# Designing an antibody Fv against RelE

The target was the addiction module toxin RelE, from unclassified Acidobacteriota: MSWTVSYTETAAKAIRKLDPQVKARVRAAIDALREDPHRGKSLQLTLKGLYSWRTGDWRILYRIEAQKIQILVITVGHRREVYDRIRELLK

The starting Fv, numbered sequentially along its heavy (H:) and light (L:) chains, was: VH: QVQLVQSGAEVQKPGASVKVSCKASGYTFTSEGMNWVRQATGQGLEWMGWMDTKYGDTGYAQKFQGRVTLTRNTSISTAYMELTSLRSEDTAVYYCATTRFDIPTDSFYIAYWGQGTLVTVSS VL: DIQLTQSPSSLSASVGDSVTITCRASQGISSYLAWYQQRPGKVPEVLIYAASRLQSGVPSRFSGSGSGTDFTLTISSLQPEDVATYYCQKIGSTPDTFGQGTRLEIK

Structure prediction before any mutation:
């Protein structure tokens, strides 16, 4: 079973700015999620309802939309920054 | 079992262009990125650029930006490097080379190299 | 683009010696560094990746260490077949710069 993937404007912009080699890794990591999106870490507290998936120092933050069999990628960023940035965006 | 077989030696005049091919076998061509590296006689390795063979994204060393173009044809598992406005300083052996990604260390390294293609630029 | 500077540029040592080659990056690269050996007339081959991980099939007399900007390759108990030029490389994001190389000879 293969899930579809969609991107918020924030995620699309973040991915577009990545170095080509990092972008390739992020794409491969997202492709792995299409087989089972529950492989990611379920987030807590203010980020409840989101999941985090990793590739190296990079994090893919996403939501699972089960009725649509769809993964919605919310943002992508470096592990040192991404959670603070997403908390800012969700305020 | 991985093989990268490059096109033959080239002799070119200053101002011309050269296009070197690199045919891959023994692995899924679109699963690994392709590097191009050159080495002038008696000199060091010089990284020129990299391509995502699946999606076509490229990254180039600043020295070659504007003169190098990387392309591929996924249906025949072949990568290409074109270098324009050739100068005598471009005389070198040009290598294609694949990266491997090691999941436990989250790190890349160049795993397989083509045999090299000598490009000679002389008047 | 990031520069990698190797030291020394060349060295000569005897069989059985221990030698150390250093690689300094102009800015931090974490542990995204590989070491390659190029024997005369051959294509380069990876020795070490992730700064310190030995590639399968590479003799254990080779070791690597470092992170950030300062890295070392150590060859203990030098052998005649270790005559080569050694390169460090930053790899994983553009540019994948090589160091200038260190030529090792046996006296």
């Amino acid at each position: 079973m293969s899930w579809t993937v969609s991107y918020t404007e924030t995620a699309a912009k973040a991915i577009r700015k990545l170095d080509p080699q990092v972008k390739a890794r992020v794409r491969a990591a997202i492709d792995a999620l299409r087989e089972d999106p529950h492989r990611g870490k379920s987030l807590q507290l203010t980020l409840k309802g989101l999941y985090s998936w990793r590739t190296g120092d990079w994090r893919i933050l996403y939501r699972i939309e089960a009725q649509k069999i769809q993964i919605l990628v919310i943002t992508v960023g470096h592990r040192r920054e991404v959670y603070d940035r997403i908390r800012e965006l969700l305020k | 079992q991985v093989q990268l077989v490059q096109s033959g030696a080239e002799v070119q005049k200053p101002g011309a262009s050269v296009k070197v091919s690199c045919k891959a076998s023994g692995y899924t061509f679109t699963s690994e990125g392709m590097n191009w590296v050159r080495q002038a006689t008696g000199q060091g390795l010089e990284w020129m650029g990299w391509m995502d063979t699946k999606y076509g994204d490229t990254g180039y060393a600043q020295k070659f930006q504007g003169r190098v173009t990387l392309t591929r044809n996924t249906s025949i598992s072949t990568a290409y490097m074109e270098l324009t406005s050739l100068r005598s300083e471009d005389t070198a052996v040009y290598y294609c080379a694949t990266t491997r990604f090691d999941i436990p260390t989250d790190s890349f390294y160049i795993a397989y190299w083509g045999q090299g293609t000598l490009v000679t630029v002389s008047s | 683009d990031i520069q990698l500077t190797q030291s020394p540029s060349s060295l000569s040592a005897s069989v059985g010696d221990s030698v150390t080659i250093t690689c300094r990056a102009s800015q931090g690269i974490s542990s995204y560094l590989a070491w390659y050996q190029q024997r005369p007339g051959k294509v380069p081959e990876v020795l070490i990746y992730a700064a310190s991980r030995l590639q399968s099939g590479v003799p254990s007399r080779f070791s690597g260490s470092g992170s950030g900007t300062d890295f070392t390759l150590t060859i203990s108990s030098l052998q005649p077949e270790d005559v080569a030029t050694y390169y460090c490389q930053k790899i994983g994001s553009t540019p994948d710069t090589f160091g200038q190389g260190t030529r090792l000879e046996i006296k």

Every structure and binding effect here came from computed models and their scoring, with nothing measured.

## The contacts along target residues 19 to 27

Round 1 combined H:Asp57→Asn, H:Asp106→Gln and L:Thr94→Tyr. The aspartates had formed salt bridges with target Arg27 and Arg25, respectively, and the threonine had hydrogen-bonded to target Asp19. The result was a large predicted loss. No reliable pose emerged, plausibly because neutral amides could not replace the charges facing those arginines.

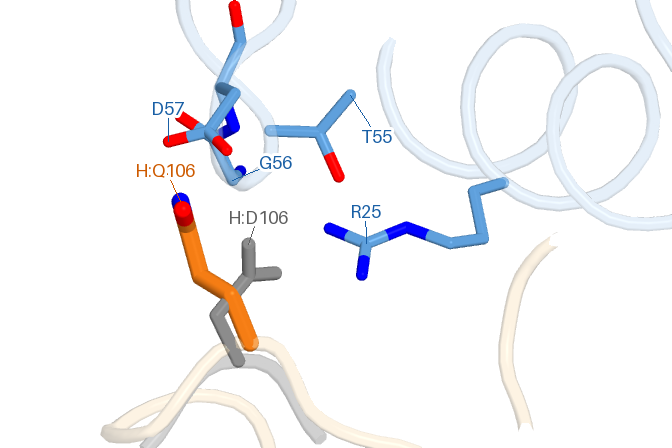
H:Asp106→Gln overlaid on the earlier pose, with the old side chain gray, the new orange, and target Arg25, Thr55 and Gly56 blue. Throughout, dashed lines are the polar contacts of just the one model drawn; the text follows the consensus of the predictions, so the two can differ.

Round 2 tried H:Trp50→His, H:Phe101→Glu and L:Ser93→His. The tryptophan had rested against target Pro20, Gln21 and Ala24, the phenylalanine against Arg25, and the serine had grazed Asp19, Gln21 and Val22. This variant was far inferior by the score and could not be placed confidently. Giving up broad aromatic surfaces may have been the cost.

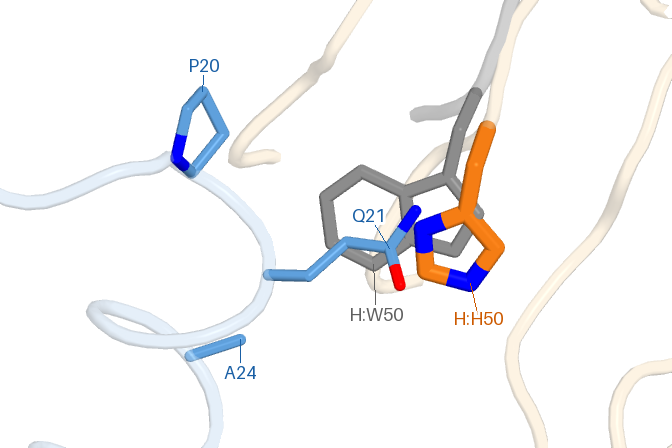
H:Trp50→His beside target Pro20, Gln21 and Ala24.

Round 3 made a single mutation, H:Gly59→Asn, where the glycine had only brushed target Pro20. A large predicted loss followed, with no dependable pose. Perhaps there was no room for a side chain, or the backbone needed glycine's flexibility.

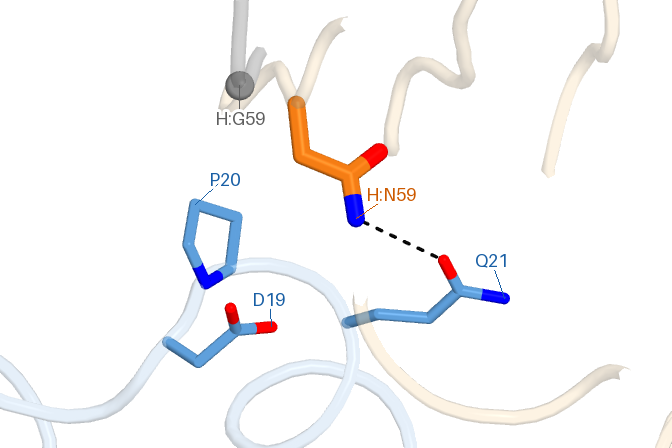
H:Gly59→Asn near target Asp19, Pro20 and Gln21.

Round 4 brought H:Gly59→Ile, L:Gly92→Ser and L:Thr94→Leu. H:Gly59 had bordered target Pro20, L:Gly92 had skimmed Asp19, Gln21 and Val22, and L:Thr94 had bonded to Asp19. By the score it was far inferior, and its placement was uncertain. Crowding at either glycine, or losing the threonine hydroxyl, could have been responsible.

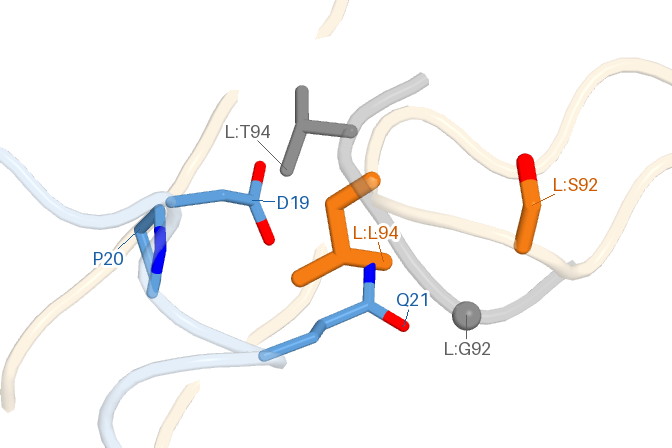
L:Thr94→Leu and L:Gly92→Ser overlaid on the earlier pose, near target Asp19, Pro20 and Gln21.

In round 5 came H:Gly59→Gln, L:Tyr32→Lys and L:Ser93→Arg. All had made glancing target contacts: the glycine with Pro20, the tyrosine with Asp57, the serine around Gln21. The outcome was a predicted loss, without a trustworthy pose. H:Gly59 was again a suspect, as was adding positive charge near an arginine-rich helix.

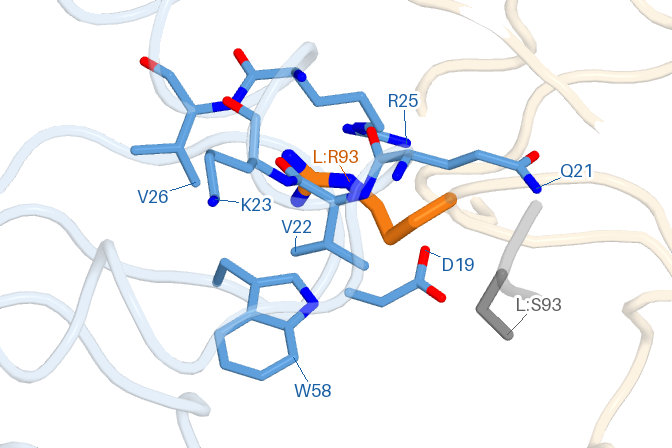
L:Ser93→Arg overlaid on the earlier pose, near target Asp19, Gln21, Val22 and Arg25.

## The heavy-chain loops along the target helix

Round 6, still working from the starting design, made H:Phe101→Tyr at a ring lying against target Arg25. This gave a predicted gain and became the baseline. The tyrosine kept that packing, while H:Asp52 lost its salt bridge to target Arg27. A hydroxyl may have suited the polar surroundings, but the contacts did not explain the gain.

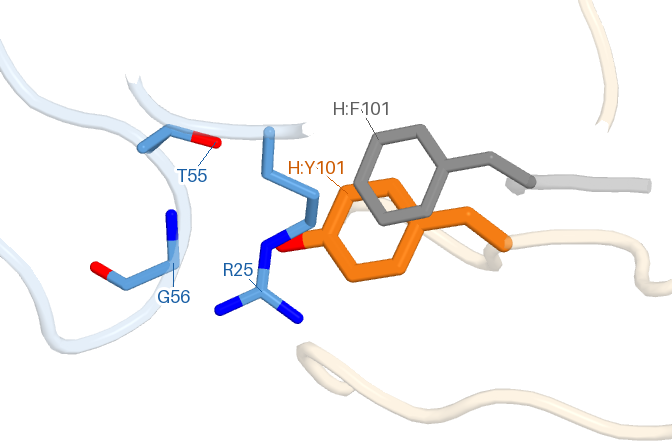
H:Phe101→Tyr beside target Arg25, Thr55 and Gly56.

Round 7 combined H:Trp50→Thr, H:Tyr55→Gln and L:Gly92→Gln. The tryptophan had covered target Pro20, Gln21 and Ala24, the tyrosine had leaned on Arg27, and the glycine had lightly met the Gln21 region. The predicted loss was large, and no convincing pose remained. As in round 2, removing aromatic packing was a likely contributor.

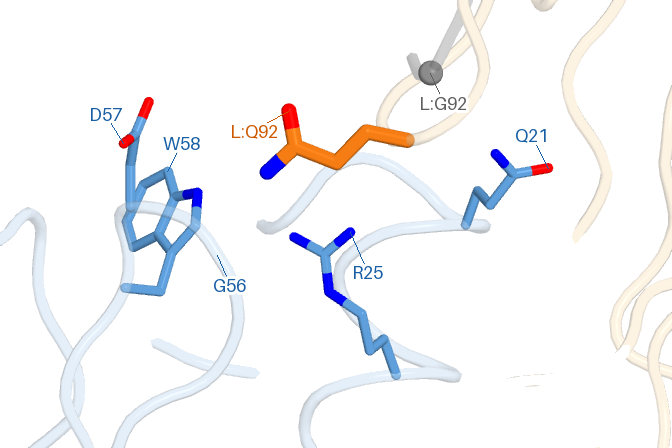
L:Gly92→Gln near target Gln21, Arg25 and Asp57.

Round 8 tried H:Gly33→Leu, H:Pro104→Glu and L:Thr94→Asn. Only the threonine had held a steady contact, through hydrogen bonds to target Asp19. The variant was superior by the score, and all three mutations were carried forward.

The pose shifted. H:Leu33 now packed against target Ala24, L:Asn94 met Gln21, and H:Glu104 just reached Arg39. H:Tyr101 moved from target Arg25 onto Ala28, Ala29 and Ala32, while H:Asp106 lost its packing against Gly56. Alanines leave a shallow nonpolar surface on a helix, and covering it probably helped, though no single mutation could be credited.

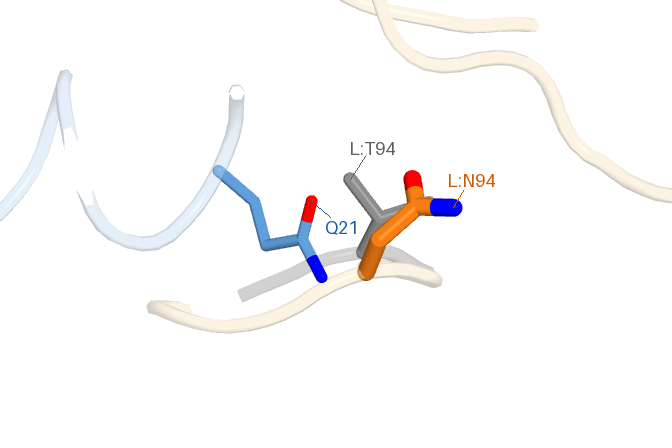
L:Thr94→Asn beside target Gln21, with the old binder overlaid on the new pose.

## The rim around CDR-L3

Round 9 made H:Glu32→Asn, L:Ile91→Thr and L:Ser93→Gly, at positions with no persistent target contact in the baseline. A predicted gain made this the new baseline. Of the three, only L:Gly93 reached the target, grazing Gln21. That hardly explained the result, although the loops may have settled differently.

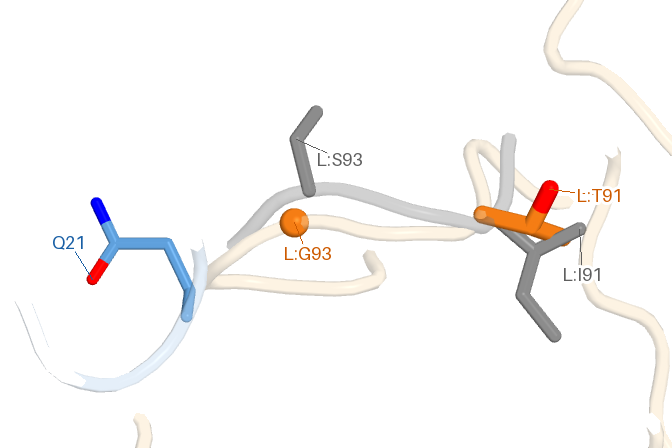
L:Ser93→Gly and L:Ile91→Thr near target Gln21.

Round 10 tested L:Asp96→Asn alone. This aspartate had originally hydrogen-bonded to target Gln21 but no longer held a steady contact. The variant proved inferior by the score. The asparagine made no lasting contact either, yet L:Tyr32 lost its packing against target Arg25, suggesting that the aspartate had supported the interface indirectly.

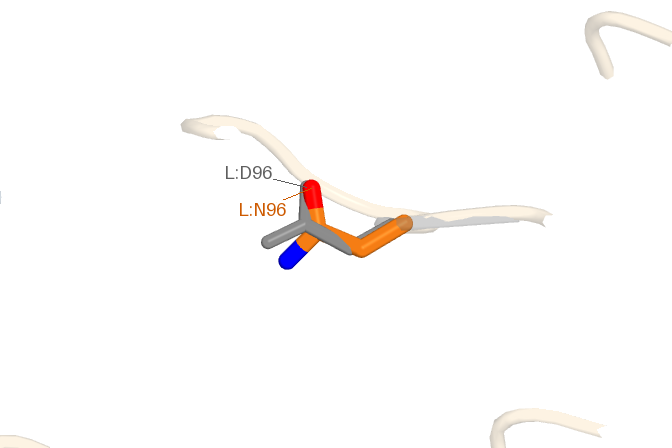
L:Asp96→Asn, with no target residue close enough to draw.

## CDR-H3, CDR-H2 and the target arginines

Round 11 combined H:Leu33→Gly, H:Thr58→Ile and H:Tyr101→Phe. The leucine had covered target Ala24, the threonine had brushed Pro20, and the tyrosine had lain across Ala28, Ala29 and Ala32. It produced a large predicted loss and no secure pose. Undoing two earlier mutations may have loosened the fit over the alanines.

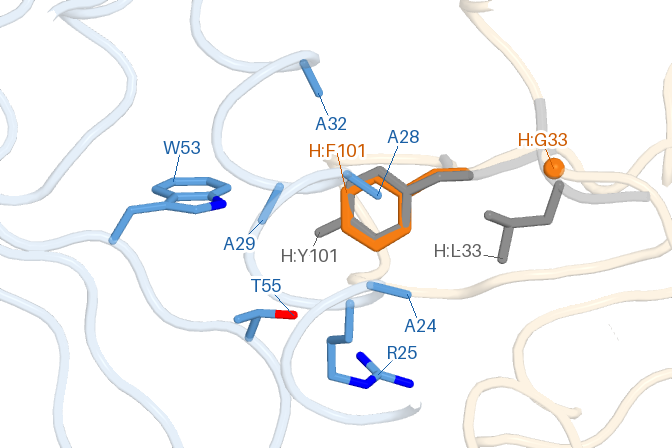
H:Tyr101→Phe and H:Leu33→Gly beside target Ala24, Ala28, Ala29 and Ala32.

Round 12 introduced H:Asp57→Lys, H:Ile103→His and H:Asp106→Val. H:Asp57 had paired with target Arg27, and H:Ile103 had nestled among Ala32, Leu33, Arg39 and Trp53. H:Asp106 had paired with target Arg25 and hydrogen-bonded to Thr55 and the Gly56 backbone. The design was far inferior by the score, its pose unresolved. Reversing one charge, removing another and making a nonpolar contact polar could each have hurt.

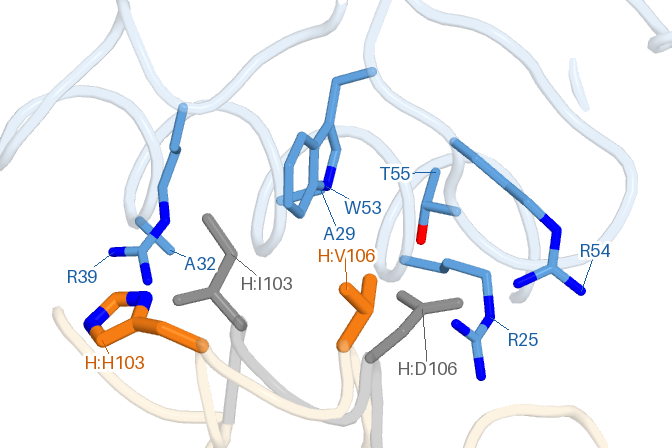
H:Asp106→Val and H:Ile103→His overlaid on the earlier pose, near target Arg25, Arg39, Trp53 and Thr55.

Round 13 tried H:Ile103→Leu, H:Phe108→Leu and L:Gly92→Arg. The isoleucine had occupied that same patch, the phenylalanine had pressed against target Arg25 and Ala28, and the glycine backbone had hydrogen-bonded to Arg25. Here the predicted loss was large.

H:Leu103 no longer reached target Leu33, H:Leu108 only grazed Arg25, and L:Tyr32 lost its packing there too. L:Arg92 gained a salt bridge to target Asp57, and H:Tyr101 a hydrogen bond to Trp53. Apparently these new polar contacts could not repay the lost packing.

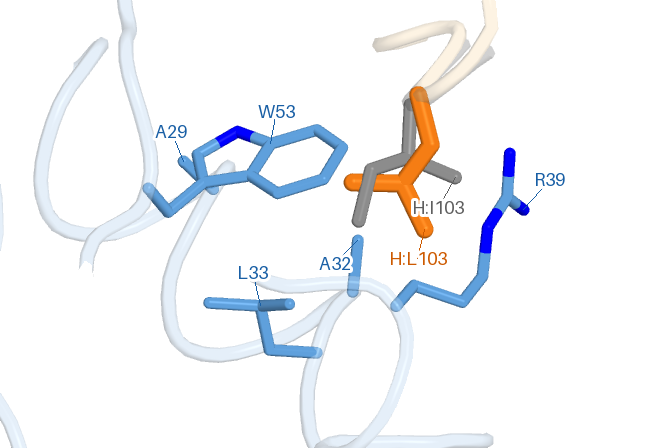
H:Ile103→Leu among target Ala32, Leu33, Arg39 and Trp53.

In round 14 the mutations were H:Tyr55→Arg, H:Asp57→Tyr and H:Ile103→Leu. The first two positions had held target Arg27 by packing and charge, while the isoleucine had sat beside Trp53. The variant came out far inferior by the score, with no credible pose. Removing an acid and adding an arginine near target Arg27 probably turned attraction toward repulsion.

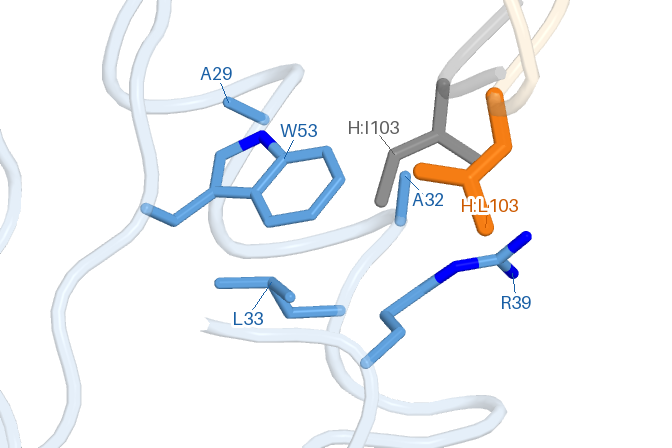
H:Ile103→Leu overlaid on the earlier pose, beside target Ala32, Leu33, Arg39 and Trp53.

Round 15 made H:Tyr55→Phe, H:Thr58→Ile and L:Tyr32→Phe. The tyrosines had rested on target Arg27 and Arg25, respectively, and the threonine had skimmed Pro20. This was a predicted loss. All those contacts survived, so they offered no explanation. Each mutation removed a hydroxyl, which might have mattered for solvation or loop shape.

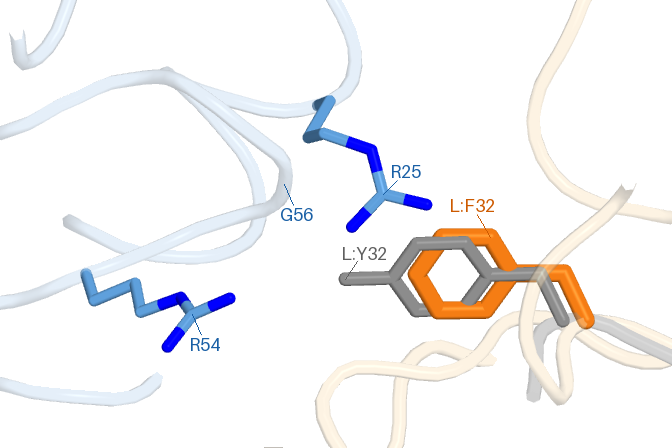
L:Tyr32→Phe near target Arg25, Arg54 and Gly56.

Round 16 restored starting residues through H:Tyr101→Phe, H:Glu104→Pro and L:Asn94→Thr. In the baseline, the tyrosine had covered the target alanines, the glutamate had formed a salt bridge with Arg39, and the asparagine had touched Gln21. A large predicted loss resulted, leaving the pose in doubt. The original residues perhaps no longer suited the shifted arrangement, and proline could not pair with arginine.

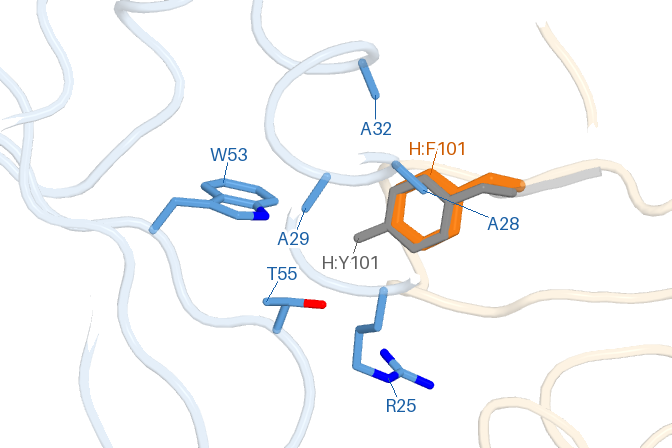
H:Tyr101→Phe overlaid on the earlier pose, near target Ala28, Ala29 and Ala32.

Round 17 combined H:Tyr55→Val and H:Asp57→Glu, both at contacts with target Arg27, and H:Ile103→Leu, at the patch by Leu33 and Trp53. It was far inferior by the score and lacked a reliable pose. Glutamate kept the charge, so its extra length, the missing ring or leucine's different branching may have spoiled the fit.

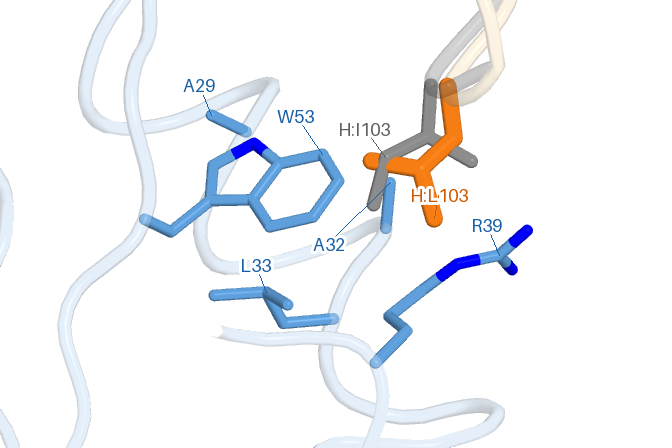
H:Ile103→Leu overlaid on the earlier pose, with target Ala29, Ala32, Leu33, Arg39 and Trp53.

## The whole interface

The best design came from round 9 and was far superior to the start by the score, with a moderately confident predicted interface: VH: QVQLVQSGAEVQKPGASVKVSCKASGYTFTSNLMNWVRQATGQGLEWMGWMDTKYGDTGYAQKFQGRVTLTRNTSISTAYMELTSLRSEDTAVYYCATTRYDIETDSFYIAYWGQGTLVTVSS VL: DIQLTQSPSSLSASVGDSVTITCRASQGISSYLAWYQQRPGKVPEVLIYAASRLQSGVPSRFSGSGSGTDFTLTISSLQPEDVATYYCQKTGGNPDTFGQGTRLEIK

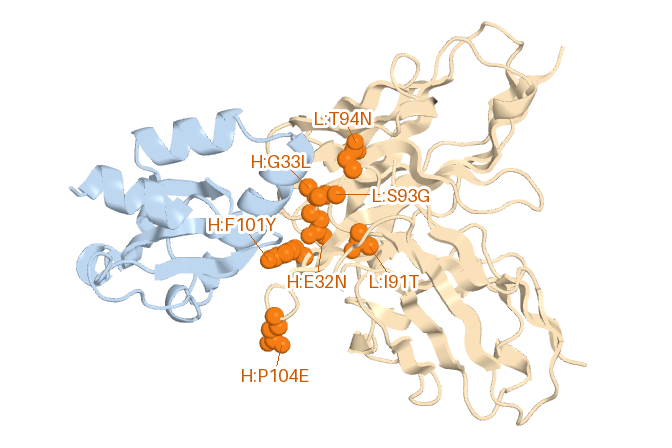
The final complex, with the target pale blue, the binder pale orange and the mutated side chains as orange spheres.

So what did this target want? The predictions favored acids facing its arginines: H:Asp52 and H:Asp57 at Arg27, H:Asp106 at Arg25, and H:Glu104 at Arg39. Aromatic rings accompanied them, with H:Tyr55 against target Arg27, and H:Phe108 and L:Tyr32 against Arg25.

They also favored close nonpolar cover of the target helix: H:Trp50 and H:Leu33 around Ala24, H:Tyr101 over Ala28, Ala29 and Ala32, and H:Ile103 beside Leu33 and Trp53. The light chain added L:Asn94 at target Gln21 and the L:Gly92 backbone at Arg25.

Single mutations supported H:Tyr101 over phenylalanine, and H:Gly59 and L:Asp96 over asparagine. The combined mutations argued, less specifically, against removing the acids, shrinking the rings, replacing H:Ile103, enlarging L:Gly92 or bringing positive charge toward the target's arginines.